# Fitting a nanobody to a Pseudanabaena nucleic acid-binding protein

The nanobody covers a largely helical surface of its target, a nucleic acid-binding protein from Pseudanabaena. Leucines and valines form a hydrophobic patch there, bordered by loops and by a helix bearing aspartate, tyrosine and threonine.

Target sequence: MSLWILDTNHIRYLQNSHPNILKRLVVANPKDVAITDITAEEQIRGWLKFMDVKSERCVWAYKGFRDTLAYLGTINILNFDENAYQIYLDLKKQLTNRVGTKDLQIAAIALSVGGIVVTSNYKDFGQVPNLPIEDWTL

Starting nanobody: QVQLVETGGGLVQPGGSLRLSCTASGFSLDRFSNTWYRQAPGKQRELVAVILPDGGRKNYTDSVRGRFTISRDNTKNMVYLQMNSLKPEDTAVYYCNVGFSLSWGQGTQVTVSS

In silico complex, binder last:
Amino acid sequence: MSLWILDTNHIRYLQNSHPNILKRLVVANPKDVAITDITAEEQIRGWLKFMDVKSERCVWAYKGFRDTLAYLGTINILNFDENAYQIYLDLKKQLTNRVGTKDLQIAAIALSVGGIVVTSNYKDFGQVPNLPIEDWTL
Amino acid sequence: QVQLVETGGGLVQPGGSLRLSCTASGFSLDRFSNTWYRQAPGKQRELVAVILPDGGRKNYTDSVRGRFTISRDNTKNMVYLQMNSLKPEDTAVYYCNVGFSLSWGQGTQVTVSS
Repeated sequence: MSLWILDTNHIRYLQNSHPNILKRLVVANPKDVAITDITAEEQIRGWLKFMDVKSERCVWAYKGFRDTLAYLGTINILNFDENAYQIYLDLKKQLTNRVGTKDLQIAAIALSVGGIVVTSNYKDFGQVPNLPIEDWTL
Repeated sequence: QVQLVETGGGLVQPGGSLRLSCTASGFSLDRFSNTWYRQAPGKQRELVAVILPDGGRKNYTDSVRGRFTISRDNTKNMVYLQMNSLKPEDTAVYYCNVGFSLSWGQGTQVTVSS
């Protein structure tokens, strides 16, 4: 039984209807697919910049924000908890500044639960020891 | 809270047709992929059809391709499954879902029997 953890870029590709990601997602059991707190935060942050009452798109932005909150409440979101934090600290020592903070947090969450990171960023995630990786864009 | 309600199931003879409907409260269906799944007694839930956001690209499992059609009415926030040329093996409870959500409705029973 595998747990697939989509990175932020794969969520962006999915939102743009990437055909290979959709083929994989359509046949996956929803309980075996997750994102992290890191990706959830980025989804929410993406709406905050448009939520300005002076914008002609203001109503659209608030509706998008509410739709995103509702959707996030229905999916498996993995927590950046104490176990993940300790793994993150170990990874940061080993890799120093070679992998960005958010990617290290995602990797640490994945290692803490024995999950597979689904990403096209092999350059960064491939540096993380013992991390299973798949690329659903292929 | 997101709620999904499936309707339109029933008893039909082989070769017949049914149209299933899915409504959602709490968010707009057109922002996410919408799927139909089915579960026959003693079987795992399986994918039937998907309709993608924007542009409405559709995909189907092989056993229903050419017989079933998924569609969406954004003004009513509804997703449909038109099922034609129904076979006994299509007998199942049908569920709609949003993306890879863990939230499920009660489903609607489809029974194909002579």

All structures and outcomes here are computed rather than measured, so real binding may differ. Residues are numbered sequentially along each chain, not by an antibody scheme. Each candidate is built from and compared with the current lead, initially the starting nanobody, whose binding loops are CDR1, CDR2 and CDR3.

## The target's Ser17 loop and the neighboring patch

Binder Asp54, in CDR2, only grazes target Ser17. What happens when Asp54Lys reverses its charge?

The predicted effect is large and positive, and this candidate becomes the current lead. Lys54 rests against target Asn16, while its backbone hydrogen-bonds to Ser17 and the backbone of Gln15. With no salt bridge appearing, the gain may reflect a better-seated loop or the removal of a negative charge.

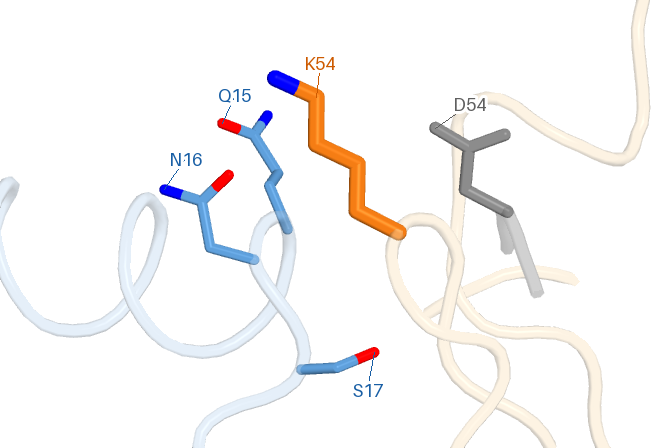
Asp54Lys beside target Gln15, Asn16 and Ser17, with the old side chain gray, the new one orange and target residues blue. Dashes in these pictures mark polar contacts in a single prediction; the text goes by what most predictions agree on, which may be fewer bonds.

In CDR3, binder Phe100 contacts target Leu6, Leu14, Leu25, Pro30 and Val33, and its backbone hydrogen-bonds to Tyr71. How does Phe100Leu fare?

Its predicted effect is strongly negative. Leu100 keeps the hydrogen bond and touches target Leu25, Val33 and Ile75, but not Leu6, Leu14 or Pro30. In this setting, the smaller side chain probably leaves the patch underfilled.

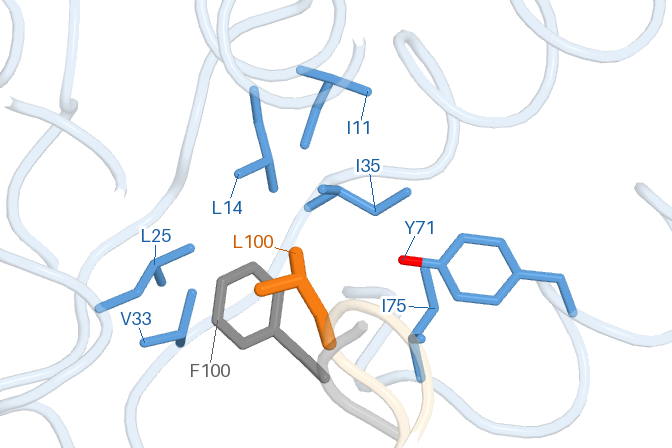
Phe100Leu among target residues including Leu14, Leu25, Val33 and Ile75.

Binder Gly55, in CDR2, scarcely reaches target Ser17. What does Gly55Asp do?

The predicted effect is negative. Asp55 hydrogen-bonds to target Ser17, while binder Lys54 trades its bond with target Gln15 for one with Asn16. The added charge, or the loss of glycine's flexibility, may cost more than the new bond returns.

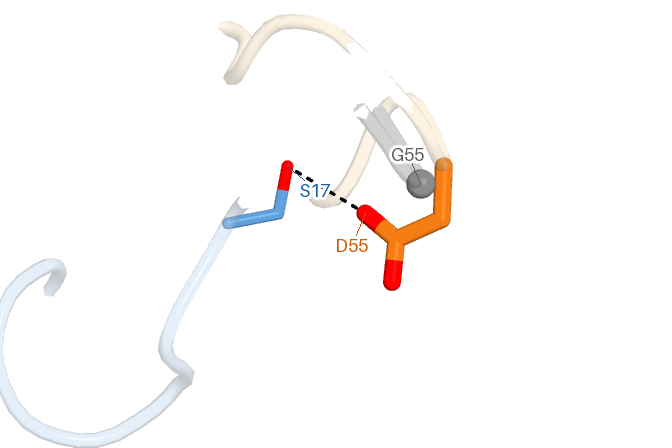
Gly55Asp next to target Ser17.

Binder Ser28 hydrogen-bonds to target Asp67, binder Leu52 touches target Leu14, Ser17 and Leu22, and binder Phe100 occupies the patch. What follows from combining Ser28Trp, Leu52Arg and Phe100Asp?

Together they have a negative predicted effect, and the nanobody shifts position. Trp28 loses the hydrogen bond, Arg52 bonds to the target backbone at Asn16 and Ser17, and Asp100 bonds to target Ser17 while lying against Leu14 and Leu22. Charges plausibly suit this oily surface poorly, though no substitution is tested alone.

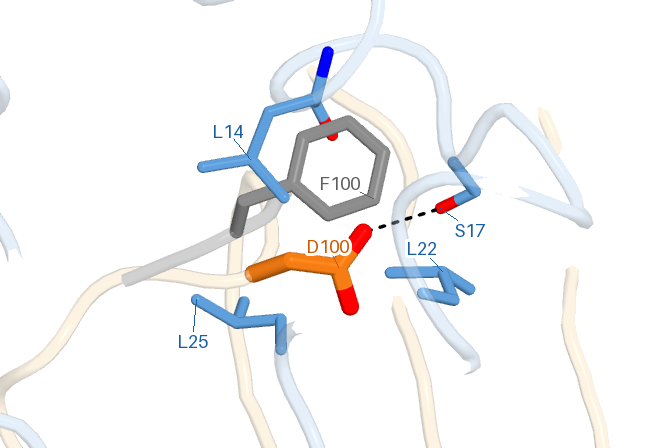
Phe100Asp near target Leu14, Ser17, Leu22 and Leu25, with the old binder overlaid on the new pose.

Binder Gly99, in CDR3, makes only glancing contact with target Tyr71. What comes of adding a side chain through Gly99Leu?

The predicted effect is positive, and the substitution is carried forward. Leu99 lies against target Leu14 and Leu25 and takes over the backbone hydrogen bond to Tyr71 from binder Phe100. Covering more hydrophobic surface is the likely benefit.

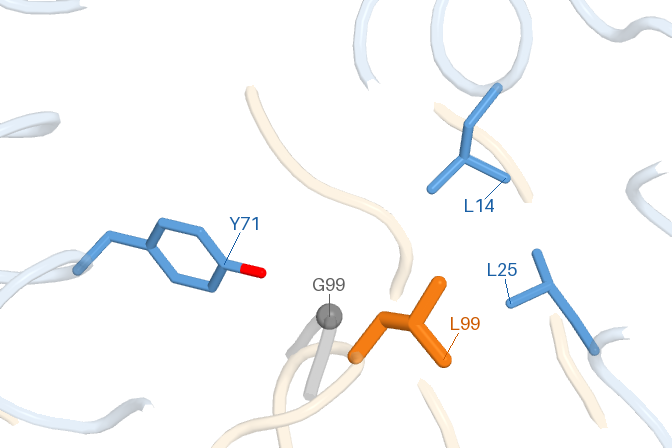
Gly99Leu with target Leu14, Leu25 and Tyr71.

## Along CDR2

Binder Lys58 just brushes target Leu22. Does Lys58Thr make a difference?

The predicted effect is neutral, so the current lead stays. Thr58 is equally peripheral, which suggests that neither side chain contributes much.

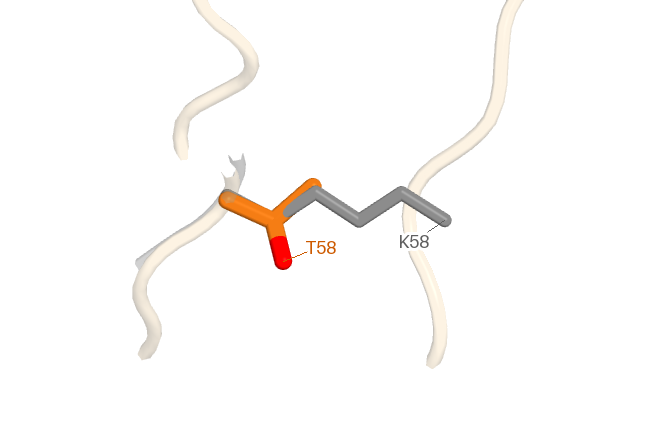
Lys58Thr, with no target residue near enough to draw.

Binder Leu52 now rests on target Ser17 and Leu22. What about the more flexible side chain of Leu52Met?

The prediction is essentially unchanged. Met52 keeps both contacts and adds target Leu14, but some packing against target Asp67 and Gln15 disappears elsewhere. These changes may cancel.

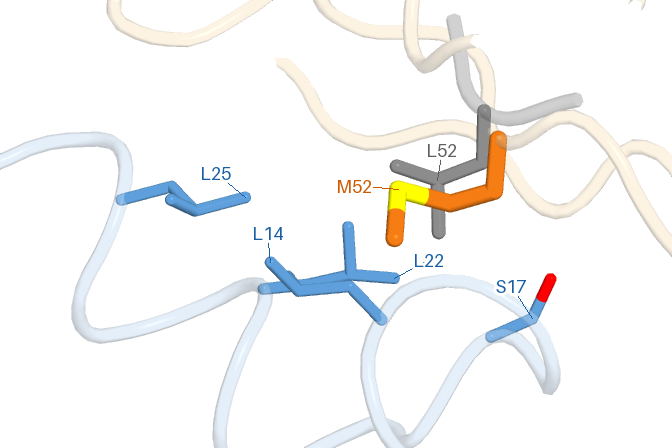
Leu52Met beside target Leu14, Ser17, Leu22 and Leu25.

Binder Pro53 leans on target Gln15. What happens when Pro53Gly removes its rigid ring?

Again the predicted effect is neutral. Gly53 hardly reaches target Gln15, but binder Ser33 and Lys54 gain hydrogen bonds to the target backbone at Leu14 and Gln15, respectively. A looser loop may make up for the lost packing.

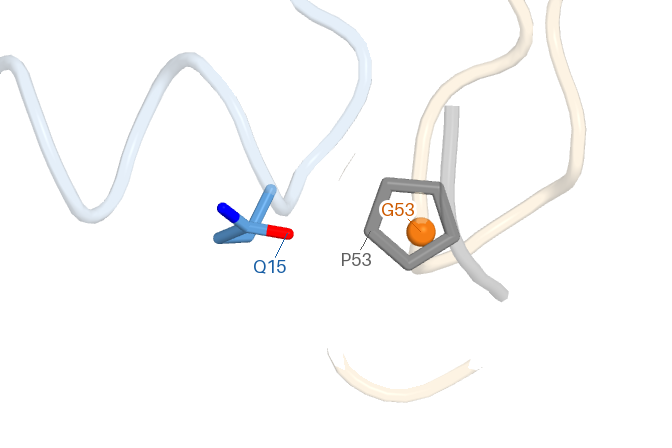
Pro53Gly next to target Gln15.

## The target's Asp67 helix and the patch beside it

In CDR1, binder Gly26 skims target Asp67, and binder Phe32 contacts target Asp67 and Tyr71. Binder Phe100 now touches target Leu6, Leu25 and Val33. How do Gly26His, Phe32Ile and Phe100Asn fare together?

A large negative effect is predicted. His26 remains marginal, Ile32 keeps only target Tyr71, and Asn100 makes no firm contact. A small polar residue facing the patch is a likely cause, although the other substitutions may share responsibility.

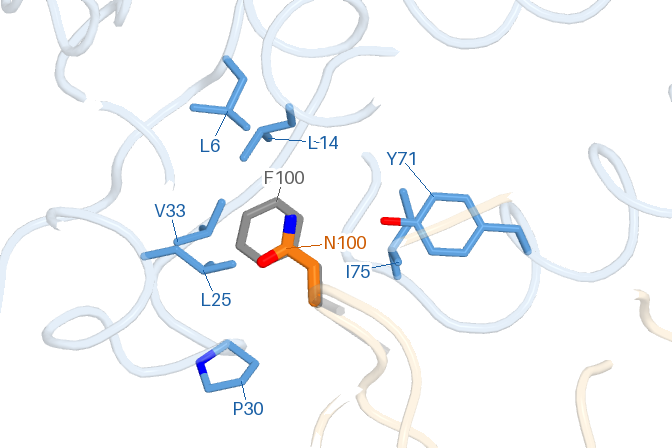
Phe100Asn among target residues including Leu6, Leu25 and Val33.

Binder Phe27 covers target Asp67, Ala70 and Tyr71, binder Leu52 meets target Ser17 and Leu22, and binder Leu99 touches target Leu14 and Leu25 while bonding to Tyr71. What results from Phe27Tyr, Leu52Gly and Leu99Gly?

The combination is strongly negative in the prediction. Tyr27 loses target Tyr71, and both glycines make only faint contact. Removing the leucines probably matters, consistent with the earlier gain from Gly99Leu alone, but the contributions cannot be separated.

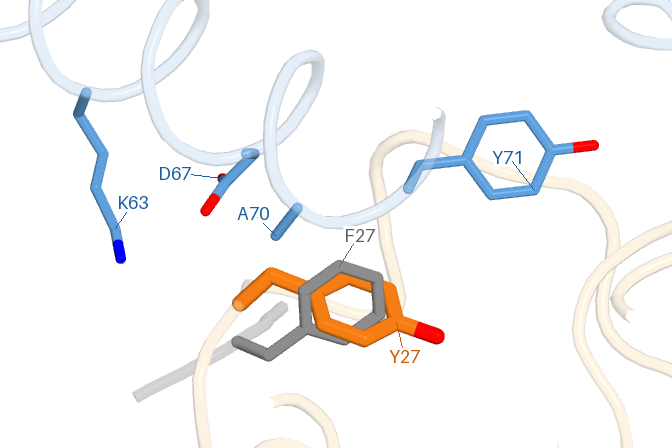
Phe27Tyr beside target Lys63, Asp67, Ala70 and Tyr71.

Binder Leu102, in CDR3, touches target Pro30 and Lys31 and shares a backbone hydrogen bond with Thr74. With binder Gly26 still skimming target Asp67 and binder Phe100 on the patch, what do Gly26Tyr, Phe100Trp and Leu102Val do?

Their net predicted effect is neutral, and none is kept. Tyr26 stays peripheral, while Trp100 retains the phenylalanine's contacts and adds target Ala28 and Trp136. Val102 keeps the backbone bond and target Pro30 but loses Lys31, so gains and losses may balance.

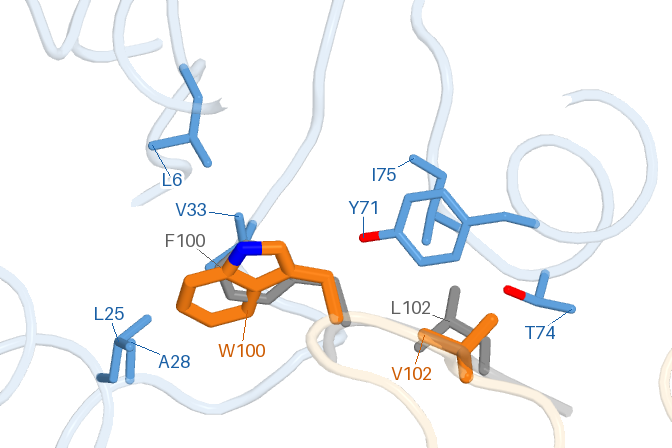
Phe100Trp and Leu102Val with target residues including Leu6, Leu25, Ala28, Val33 and Thr74.

Binder Ser33, in CDR1, grazes target Leu14, binder Gly56 has no lasting contact, and binder Phe100 sits against target Leu6, Leu25 and Val33. Where do Ser33Ile, Gly56Ser and Phe100Leu take the design?

The predicted effect is positive, and all three enter the current lead. Ile33 contacts target Leu14 and Leu22, Ser56 has no steady partner, and Leu100 keeps only target Val33. Target Val26 gains packing from binder Leu99 and a hydrogen bond to its backbone from binder Tyr37.

Phe100Leu alone was strongly negative earlier. Binder Ile33 and Leu99 may now cover enough of the patch to make the ring dispensable, though no single substitution can be credited.

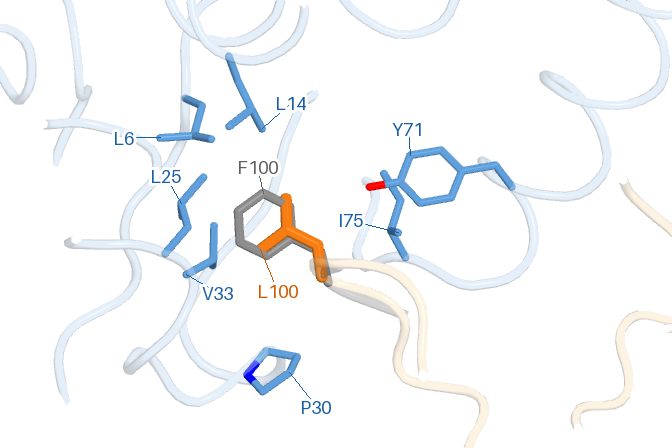
Phe100Leu with target residues including Leu6, Leu14, Leu25 and Val33.

## CDR3 around the target's Thr74

Binder Ser101 hydrogen-bonds to target Thr74. What is the consequence of Ser101Leu?

The predicted effect is large and negative. Leu101 touches target Thr74 without the hydrogen bond, and binder Ser103 loses its contact there. Although binder Leu102 gains packing on target Thr74 and Ile75, this apparently cannot replace a small, well-placed hydroxyl.

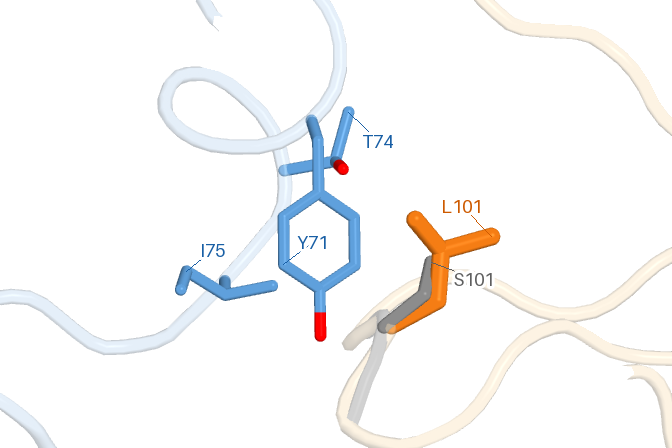
Ser101Leu near target Tyr71, Thr74 and Ile75.

Binder Phe27 now contacts target Asp67 and Ala70, binder Leu99 covers target Leu14, Leu25 and Val26, and binder Leu102 touches target Pro30, Lys31 and Asn76. How does a candidate with Phe27Tyr, Leu99Ile and Leu102Phe compare?

Here the predicted effect is negative. Tyr27 adds target Tyr71, Ile99 exchanges target Leu14 for Leu22, and Phe102 leaves target Pro30 and Lys31 to lie along Thr74, Ile75 and Asn76. The backbone hydrogen bonds survive, so altered side-chain fit is a plausible cause, though its location is uncertain.

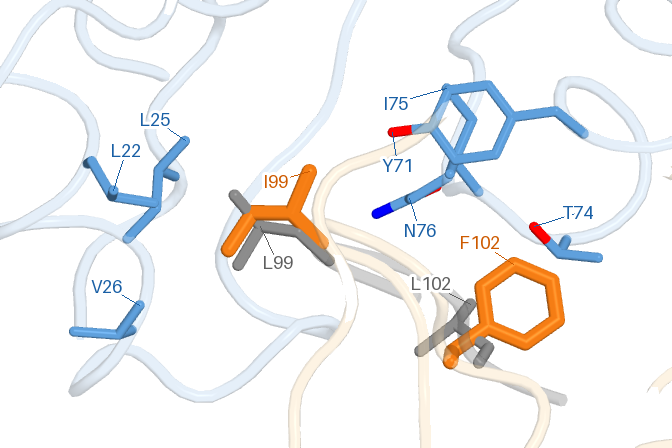
Leu99Ile and Leu102Phe with target residues including Leu22, Val26, Thr74 and Asn76.

Binder Leu102 meets target Pro30, Lys31 and Asn76 and also bonds to the backbone of Thr74. What does Leu102Ser change?

It has a negative predicted effect. Ser102 preserves the backbone bond but loses the packing, suggesting that the hydrophobic side chain contributes in its own right.

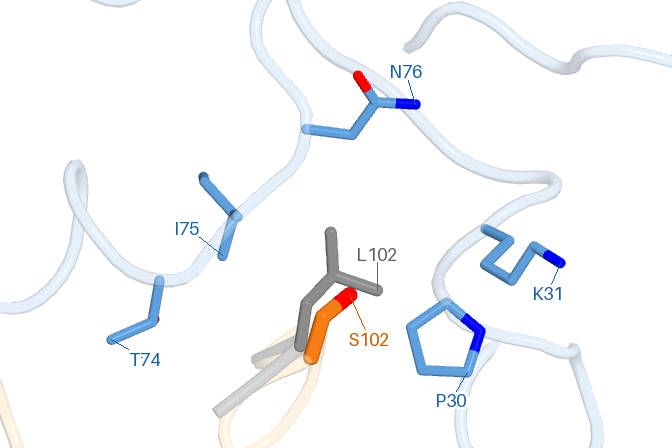
Leu102Ser beside target Pro30, Lys31, Thr74, Ile75 and Asn76.

## The interface as a whole

The best design overall carries Ser33Ile, Asp54Lys, Gly56Ser, Gly99Leu and Phe100Leu. Their combined predicted effect relative to the start is large and positive, and the interface is modelled with confidence.

Final nanobody: QVQLVETGGGLVQPGGSLRLSCTASGFSLDRFINTWYRQAPGKQRELVAVILPKGSRKNYTDSVRGRFTISRDNTKNMVYLQMNSLKPEDTAVYYCNVLLSLSWGQGTQVTVSS

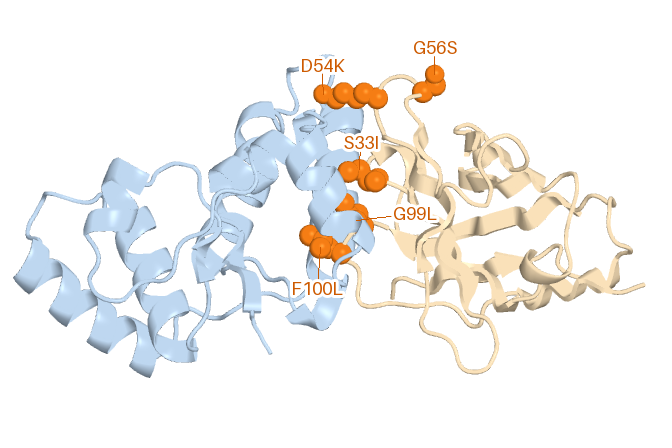
The final complex, with the target pale blue, the binder pale orange and side chains that differ from the start as orange spheres.

The predictions favor shared hydrophobic coverage of target Leu14, Leu22, Leu25, Val26 and Val33, supplied here by binder Ile33, Leu99 and Leu100. Binder position 100 appears to need a large ring when positions 33 and 99 are small, and candidates placing aspartate or asparagine there fare poorly.

Around target Thr74, they favor a small hydrogen-bonding residue at binder position 101 and an aliphatic side chain at 102 that reaches target Pro30. Along the helix, binder Ser28 and Arg31 retain hydrogen bonds and a salt bridge, respectively, with target Asp67, flanked by binder Phe27 and Phe32, although none of these is tested alone.

In CDR2, lysine is favored over aspartate at position 54, even though it is not among the final design's steady contacts. The predictions argue against aspartate at binder positions 54 and 55, stripping side chains away from the patch, and trading the Ser101 hydrogen bond for bulk.